Redesigning a minibinder against an actinomycete carrier domain

An arginine, long and positively charged, stood at one end of a largely hydrophobic helical surface on the target, a carrier domain-containing protein from Actinomycetes.

Target sequence: METDFAVASVGTTEAAVLEIVREVLARPGLGLDDDVFDNGATSLSFVLVLARINRDLHVTVSAAALAGVATPRNIAVCAGLAPADSKGA

Starting binder, 76 residues: SNSGSLSRDDIIPVMKNLVKESGLSDENKEEFQEAIDKGRFRKIAEILENLRKSADPRTKIILDAIRDIIEYLLNQ

Modelled complex:
């Protein structure tokens, strides 16, 4: 297949983070705006999520991900994989 | 190839970044970073216990997460 390998776009990077969260927490139905701590995450599993994101997506997730609601969307923003919502998403 | 299983090398960068983003003094950050780089996880745990009580709430969350990571790594 001679397809373009430009897989890392803003929308798809949120999807990549979501998939990692689903896998680490074993929650395949978890949504992009679901708080991971309401869905079975512990401090350890949350860090394992961050480690997976850093390794697999070659980024560094900011500790600011711990300051607000820990959704896959916000985690992606803190990793620099998606633009921060400008309050009008 | 080794999908799903996280190693020490996968987790260490997360710990270092959490320390960098914490409210700890520059001296304590450097001590943490060196201990992490040298794999001195019992030293890291000592630093965590000494600093946690006086840390601000955000730094406490970070220190607790790192403590859980250290316990995970030591029990592997």
């Amino acid at each position: 297949m001679e397809t373009d390998f430009a897989v890392a776009s803003v929308g798809t990077t949120e999807a990549a983070v979501l998939e990692i969260v689903r896998e680490v927490l074993a929650r395949p139905g978890l949504g992009l705006d679901d708080d991971v701590f309401d869905n079975g995450a512990t401090s350890l599993s949350f860090v394992l999520v961050l480690a997976r994101i850093n390794r697999d997506l070659h980024v560094t997730v900011s500790a600011a991900a711990l300051a607000g609601v820990a959704t896959p969307r916000n985690i992606a923003v803190c990793a620099g994989l998606a633009p921060a919502d400008s309050k009008g998403a | 190839s080794n999908s799903g299983s996280l190693s020490r090398d996968d987790i260490i960068p997360v710990m270092k970044n959490l320390v960098k983003e914490s409210g700890l003094s520059d001296e304590n950050k450097e001590e943490f970073q060196e201990a992490i780089d040298k794999g001195r996880f019992r030293k890291i745990a000592e630093i965590l216990e000494n600093l946690r009580k006086s840390a601000d709430p955000r730094t406490k969350i970070i220190l607790d997460a790192i403590r859980d990571i250290i316990e995970y790594l030591l029990n592997q």

All structures and binding effects here were computed estimates that only experiments could confirm.

That arginine, target Arg55, formed a salt bridge with binder Asp10, while binder Leu6, Ile11 and Val14 covered the neighboring nonpolar surface. Each round made replacements in the parent, the best design up to that point.

Round 1. Assuming the binder acquired L6V+L18V, the complex was predicted to be less stable. Binder Leu6 had rested against target Leu48, Ala51 and Arg52, and Leu18 against target Ala63. Shorter valines may have fallen short of these partners, although no reliable binding arrangement emerged to show it.

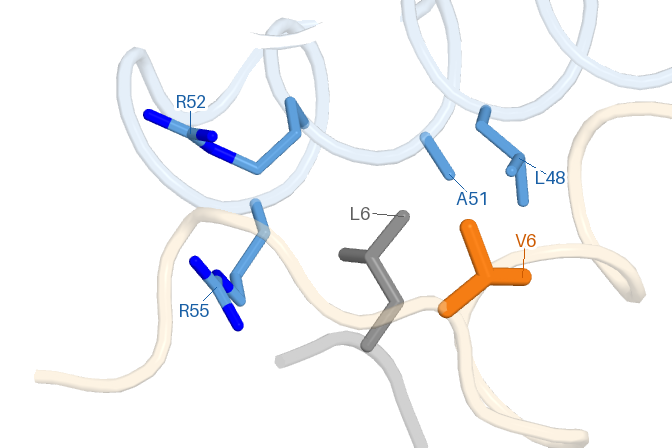
L6V laid onto the parent's pose near target Leu48, Ala51 and Arg52, with the old side chain gray, the new one orange and target residues blue. Only one of the repeated predictions is pictured each time, with dashes for its possible hydrogen bonds; only those that persist from model to model count as bonds in the text.

Round 2. After D10E+I11A, the binder was predicted to bind more loosely. Glutamate kept the charge that had paired with target Arg55 but lengthened its reach, while alanine removed most of the side chain that had met target Leu48. The variant could not be placed with confidence, and either replacement could have been responsible.

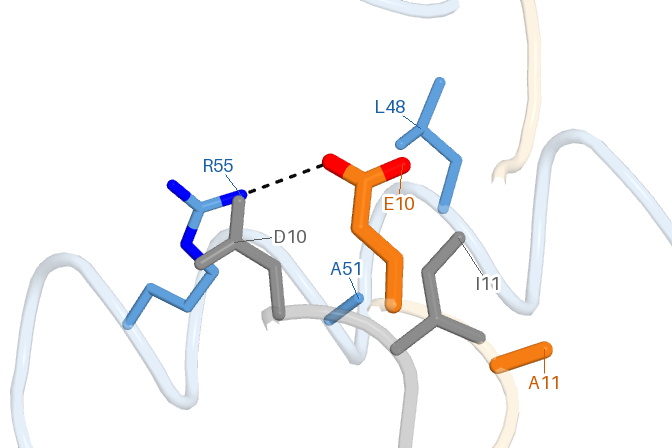
D10E+I11A beside target Leu48, Ala51 and Arg55.

Round 3. Modeling suggested that, upon S3Y+V14K, the binder lost much of its affinity. Binder Ser3 had no steady partner, whereas Val14 had nestled among target Val47, Leu50 and Ala51. Burying a charged lysine there seemed the likelier problem, though the variant's position remained uncertain.

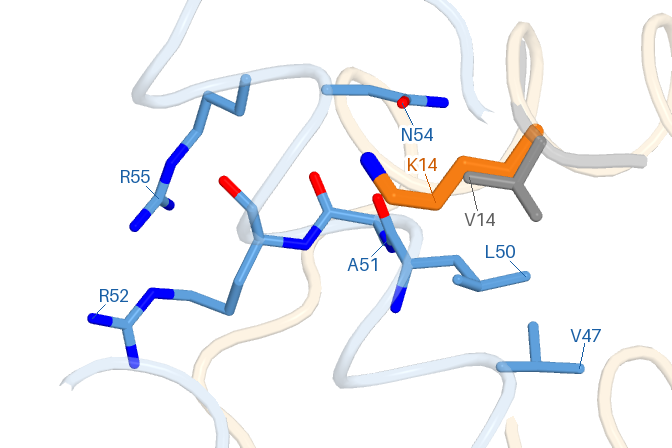
V14K laid onto the parent's pose near target Val47, Leu50 and Ala51.

Round 4. With L6E+D10W, the complex was predicted to be far less stable. Glutamate put a charge where leucine had covered target Leu48 and Ala51, and tryptophan removed the acid that had paired with target Arg55. Both were plausible costs, but no dependable model of the complex resulted.

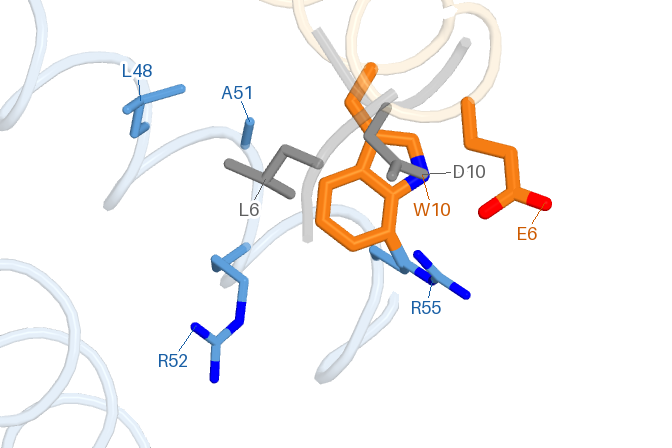
L6E+D10W beside target Leu48, Ala51, Arg52 and Arg55.

Round 5. After S5G+I61F, the binder was expected to bind tighter. Binder Gly5 preserved the backbone hydrogen bond to target Arg55. Where Ile61 had only grazed target Leu66, the phenylalanine ring reached target Phe37, Ser43 and Leu66, suggesting that it filled an underused hydrophobic patch. Binder Ile62 also met target Leu66. This variant became the parent.

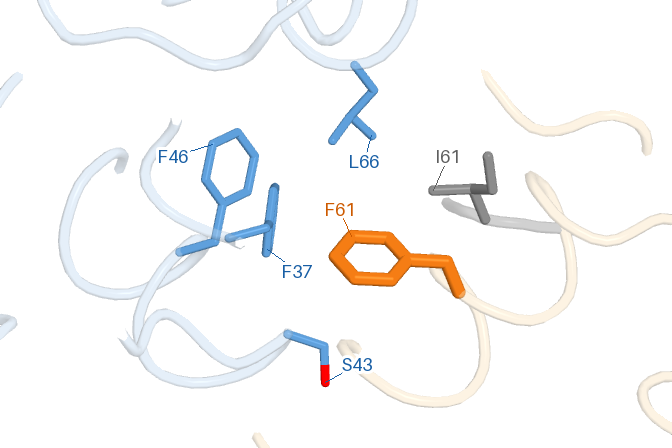
I61F beside target Phe37, Ser43, Phe46 and Leu66.

Round 6. Modeling suggested that, upon G4Y+P13Y, the binder lost affinity. Both positions had lacked steady partners. Binder Tyr4 now touched target Val24 and Leu48, while Tyr13 met target Asn54 and Lys87 and hydrogen-bonded to Asp85. However, the Asp10 salt bridge and binder Asn17's hydrogen bond to the target Val61 backbone disappeared, perhaps outweighing the additions.

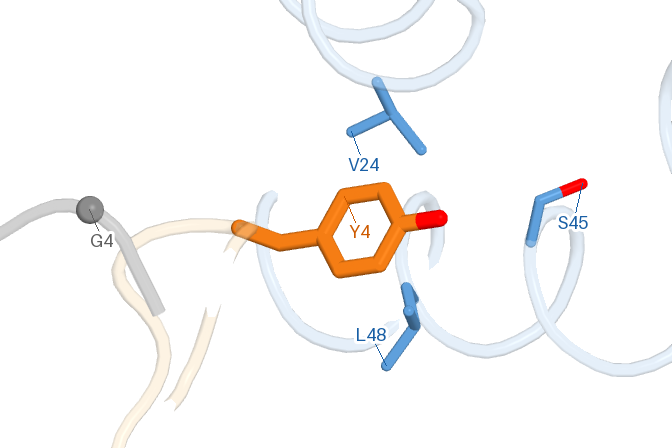
G4Y near target Val24, Ser45 and Leu48, with the old binder laid onto the new pose.

Round 7. Once the binder acquired D68A+L73I, the complex was predicted to be far more stable. Binder Asp68 had pressed a charge against target Leu44; alanine offered a small nonpolar surface to both Ser43 and Leu44, probably a better match. Binder Arg58 and Ile62 gained target Ala64, and Phe61 gained Ala67, though some other contacts lapsed. Position 73 had no steady partner either way, but an indirect contribution remained possible. Both replacements were carried forward.

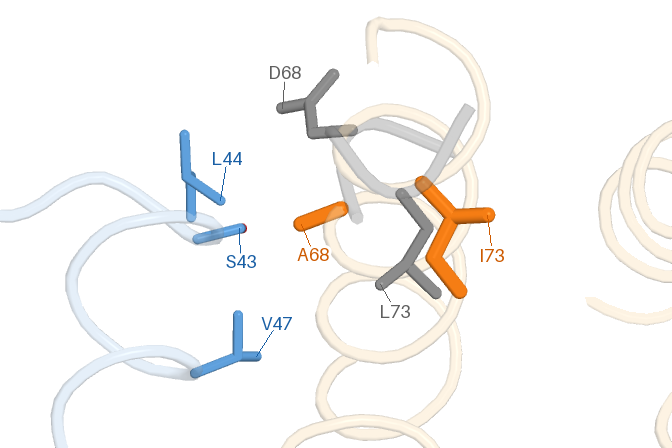
D68A+L73I with target Ser43, Leu44 and Val47.

Round 8. After G4Y+I11L, the binder was predicted to bind tighter. The new tyrosine lay against target Glu23, which glycine had not engaged. Binder Leu11 settled onto target Ala51, by then only brushed by isoleucine, perhaps because leucine branches farther from the backbone. The pair entered the parent, and G4Y's different result here cast suspicion on P13Y in round 6.

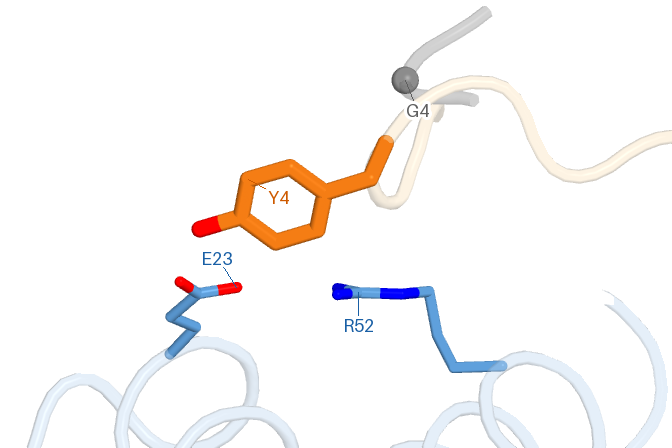
G4Y beside target Glu23 and Arg52.

Round 9. Modeling suggested that, upon P13Y+I62H, the binder lost a great deal of affinity. Binder Pro13 had skimmed target Asn54; tyrosine leaned on it and hydrogen-bonded to target Thr60. The more polar His62 touched target Ala64 in place of Ala63. Meanwhile binder Leu11 lost target Ala51 and Tyr72 lost Leu48, so tyrosine's added contacts again coincided with losses elsewhere.

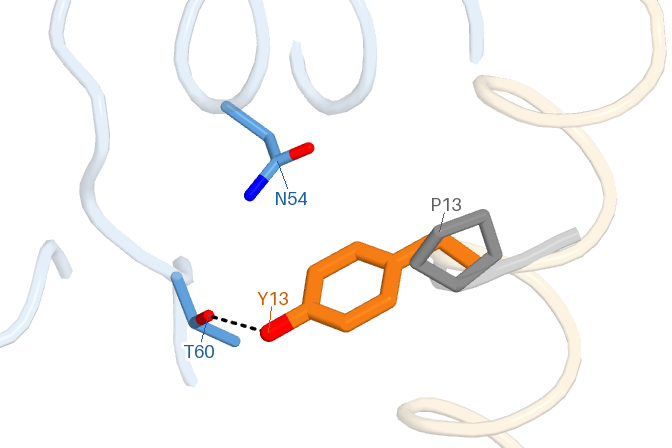
P13Y beside target Asn54 and Thr60.

Round 10. Assuming the binder acquired L11R+I69V, the complex was expected to be far less stable. Arginine brought bulk and charge to leucine's place against target Ala51, and valine shortened the side chain that had covered target Val47. Either could have spoiled the nonpolar fit, but the variant found no convincing placement.

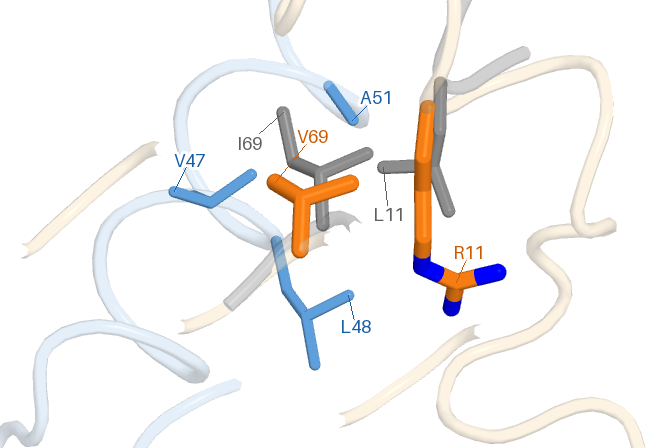
L11R+I69V near target Val47, Leu48 and Ala51.

Round 11. After D10E+F61L, the binder was predicted to bind far more loosely. Glutamate maintained the salt bridge to target Arg55. Binder Leu61 kept target Phe37 and Ala67 but gave up Phe46 and Leu66, which the ring had reached in this parent. Binder Asn17's hydrogen bond also vanished. The missing ring was the more visible cause, although it was not tested alone.

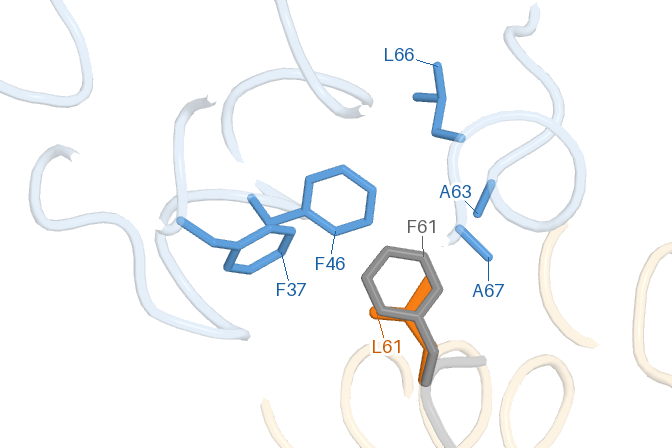
F61L beside target Phe37, Phe46, Leu66 and Ala67.

Round 12. Modeling suggested that, upon Y4K+L11W, the binder lost affinity. Lysine made no steady contact, despite the opposite charge on tyrosine's former partner, target Glu23. Tryptophan spread beyond target Ala51 to Val47 and Leu48, but binder Leu6 lost target Leu48 and Arg52, and the Asp10 salt bridge broke. The large ring may have crowded its neighbors.

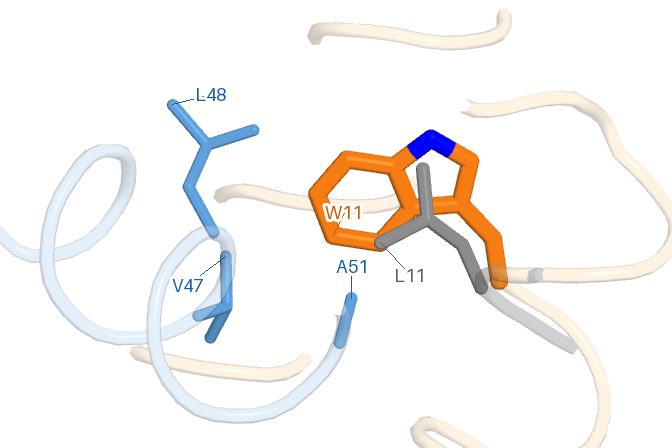
L11W beside target Val47, Leu48 and Ala51.

Round 13. With L11V+E21M, the complex was predicted to be far less stable. Valine only grazed target Leu48 and Ala51. In the parent, binder Glu21 hydrogen-bonded to target Ser62 and the backbone of Ala63; methionine touched Ala63 but replaced neither bond. Binder Asn17 lost its hydrogen bond too, suggesting a weakened hold on this target loop.

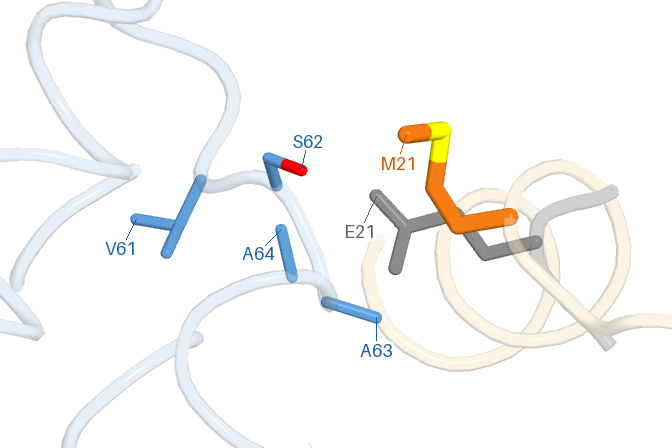
E21M beside target Val61, Ser62, Ala63 and Ala64.

Round 14. After Y4F+Y72F, the binder was expected to bind about as before. Binder Phe4 kept target Glu23 and added Val24, while Phe72 kept target Leu44 but lost Leu48. Neither tyrosine hydroxyl appeared essential, though opposing effects could have canceled. The parent was retained.

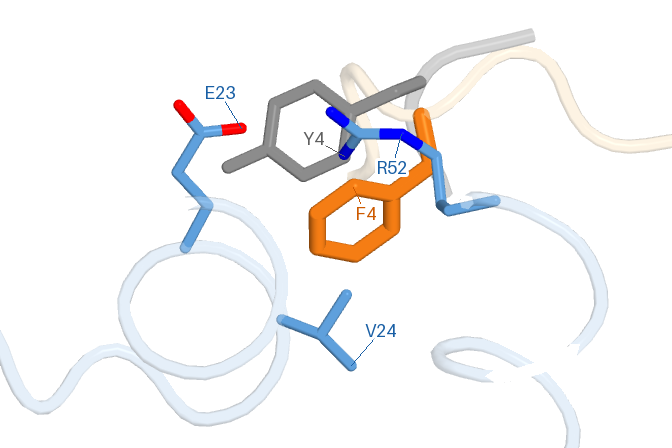
Y4F beside target Glu23, Val24 and Arg52.

Round 15. Modeling suggested that, upon Y4F+A68L, the binder lost much of its affinity. Binder Phe4 traded target Glu23 for Val24, and Leu68 kept target Leu44 but lost Ser43. Contacts shifted elsewhere, with binder Leu11, Phe61 and Ile62 each losing a target alanine. Since Y4F had been tolerated in round 14, leucine was probably too bulky for position 68.

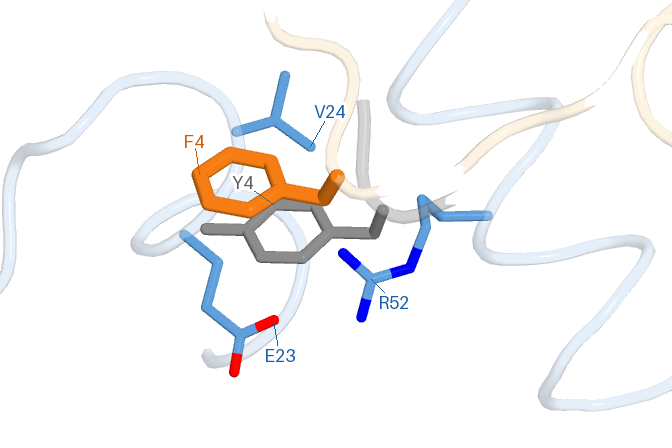
Y4F near target Glu23, Val24 and Arg52.

Round 16. Assuming the binder acquired S3D+L18M, the complex was predicted to be less stable. Binder Ser3 had come to rest against target Leu48, a contact that aspartate lost, perhaps because its charge suited that surface poorly. Methionine engaged target Ala63, which Leu18 only skimmed in this parent, but the pair gave no net benefit.

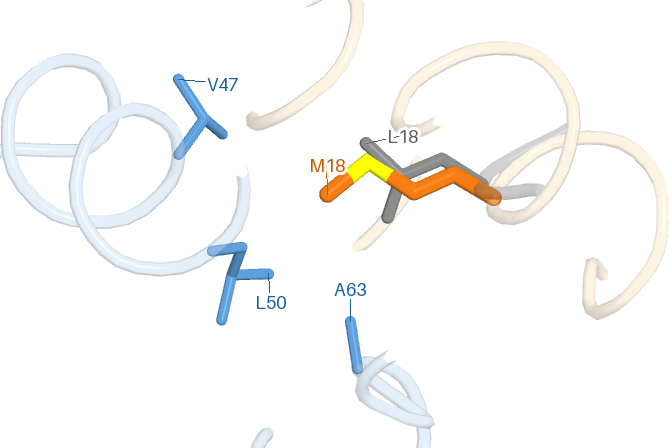
L18M beside target Val47, Leu50 and Ala63.

The best design was that of round 8, carrying G4Y+S5G+I11L+I61F+D68A+L73I. It had a confidently modeled interface and was predicted to bind far better than the starting binder.

Final sequence: SNSYGLSRDDLIPVMKNLVKESGLSDENKEEFQEAIDKGRFRKIAEILENLRKSADPRTKFILDAIRAIIEYILNQ

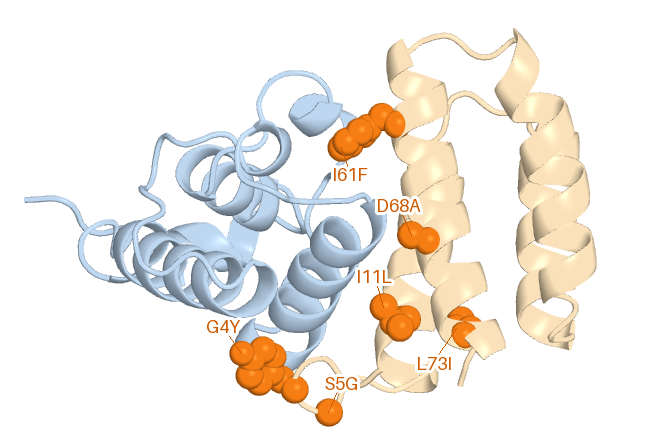
The whole final complex, with the target pale blue, the binder pale orange and side chains that differ from the start as orange spheres.

Replacements came in pairs, so preferences at single positions remained inferences. The predictions favored well-fitted nonpolar side chains along the target's helical face: binder Leu6, Leu11 and Val14 around target Ala51, and Ile69 against target Val47. They favored an aromatic ring at binder position 61 for target Phe37, Phe46, Leu66 and Ala67, and a small, uncharged residue at 68 against target Ser43 and Leu44. Tyrosine or phenylalanine served at binder positions 4 and 72.

The favored polar anchors were binder Asp10 for target Arg55, and Asn17 and Glu21 for the target loop from Val61 to Ala63. The predictions argued against charges at binder positions 6, 11, 14 and 68, shortening the nonpolar side chains that met the target, and bulk at 11, 13 or 68, where it accompanied the loss of established contacts.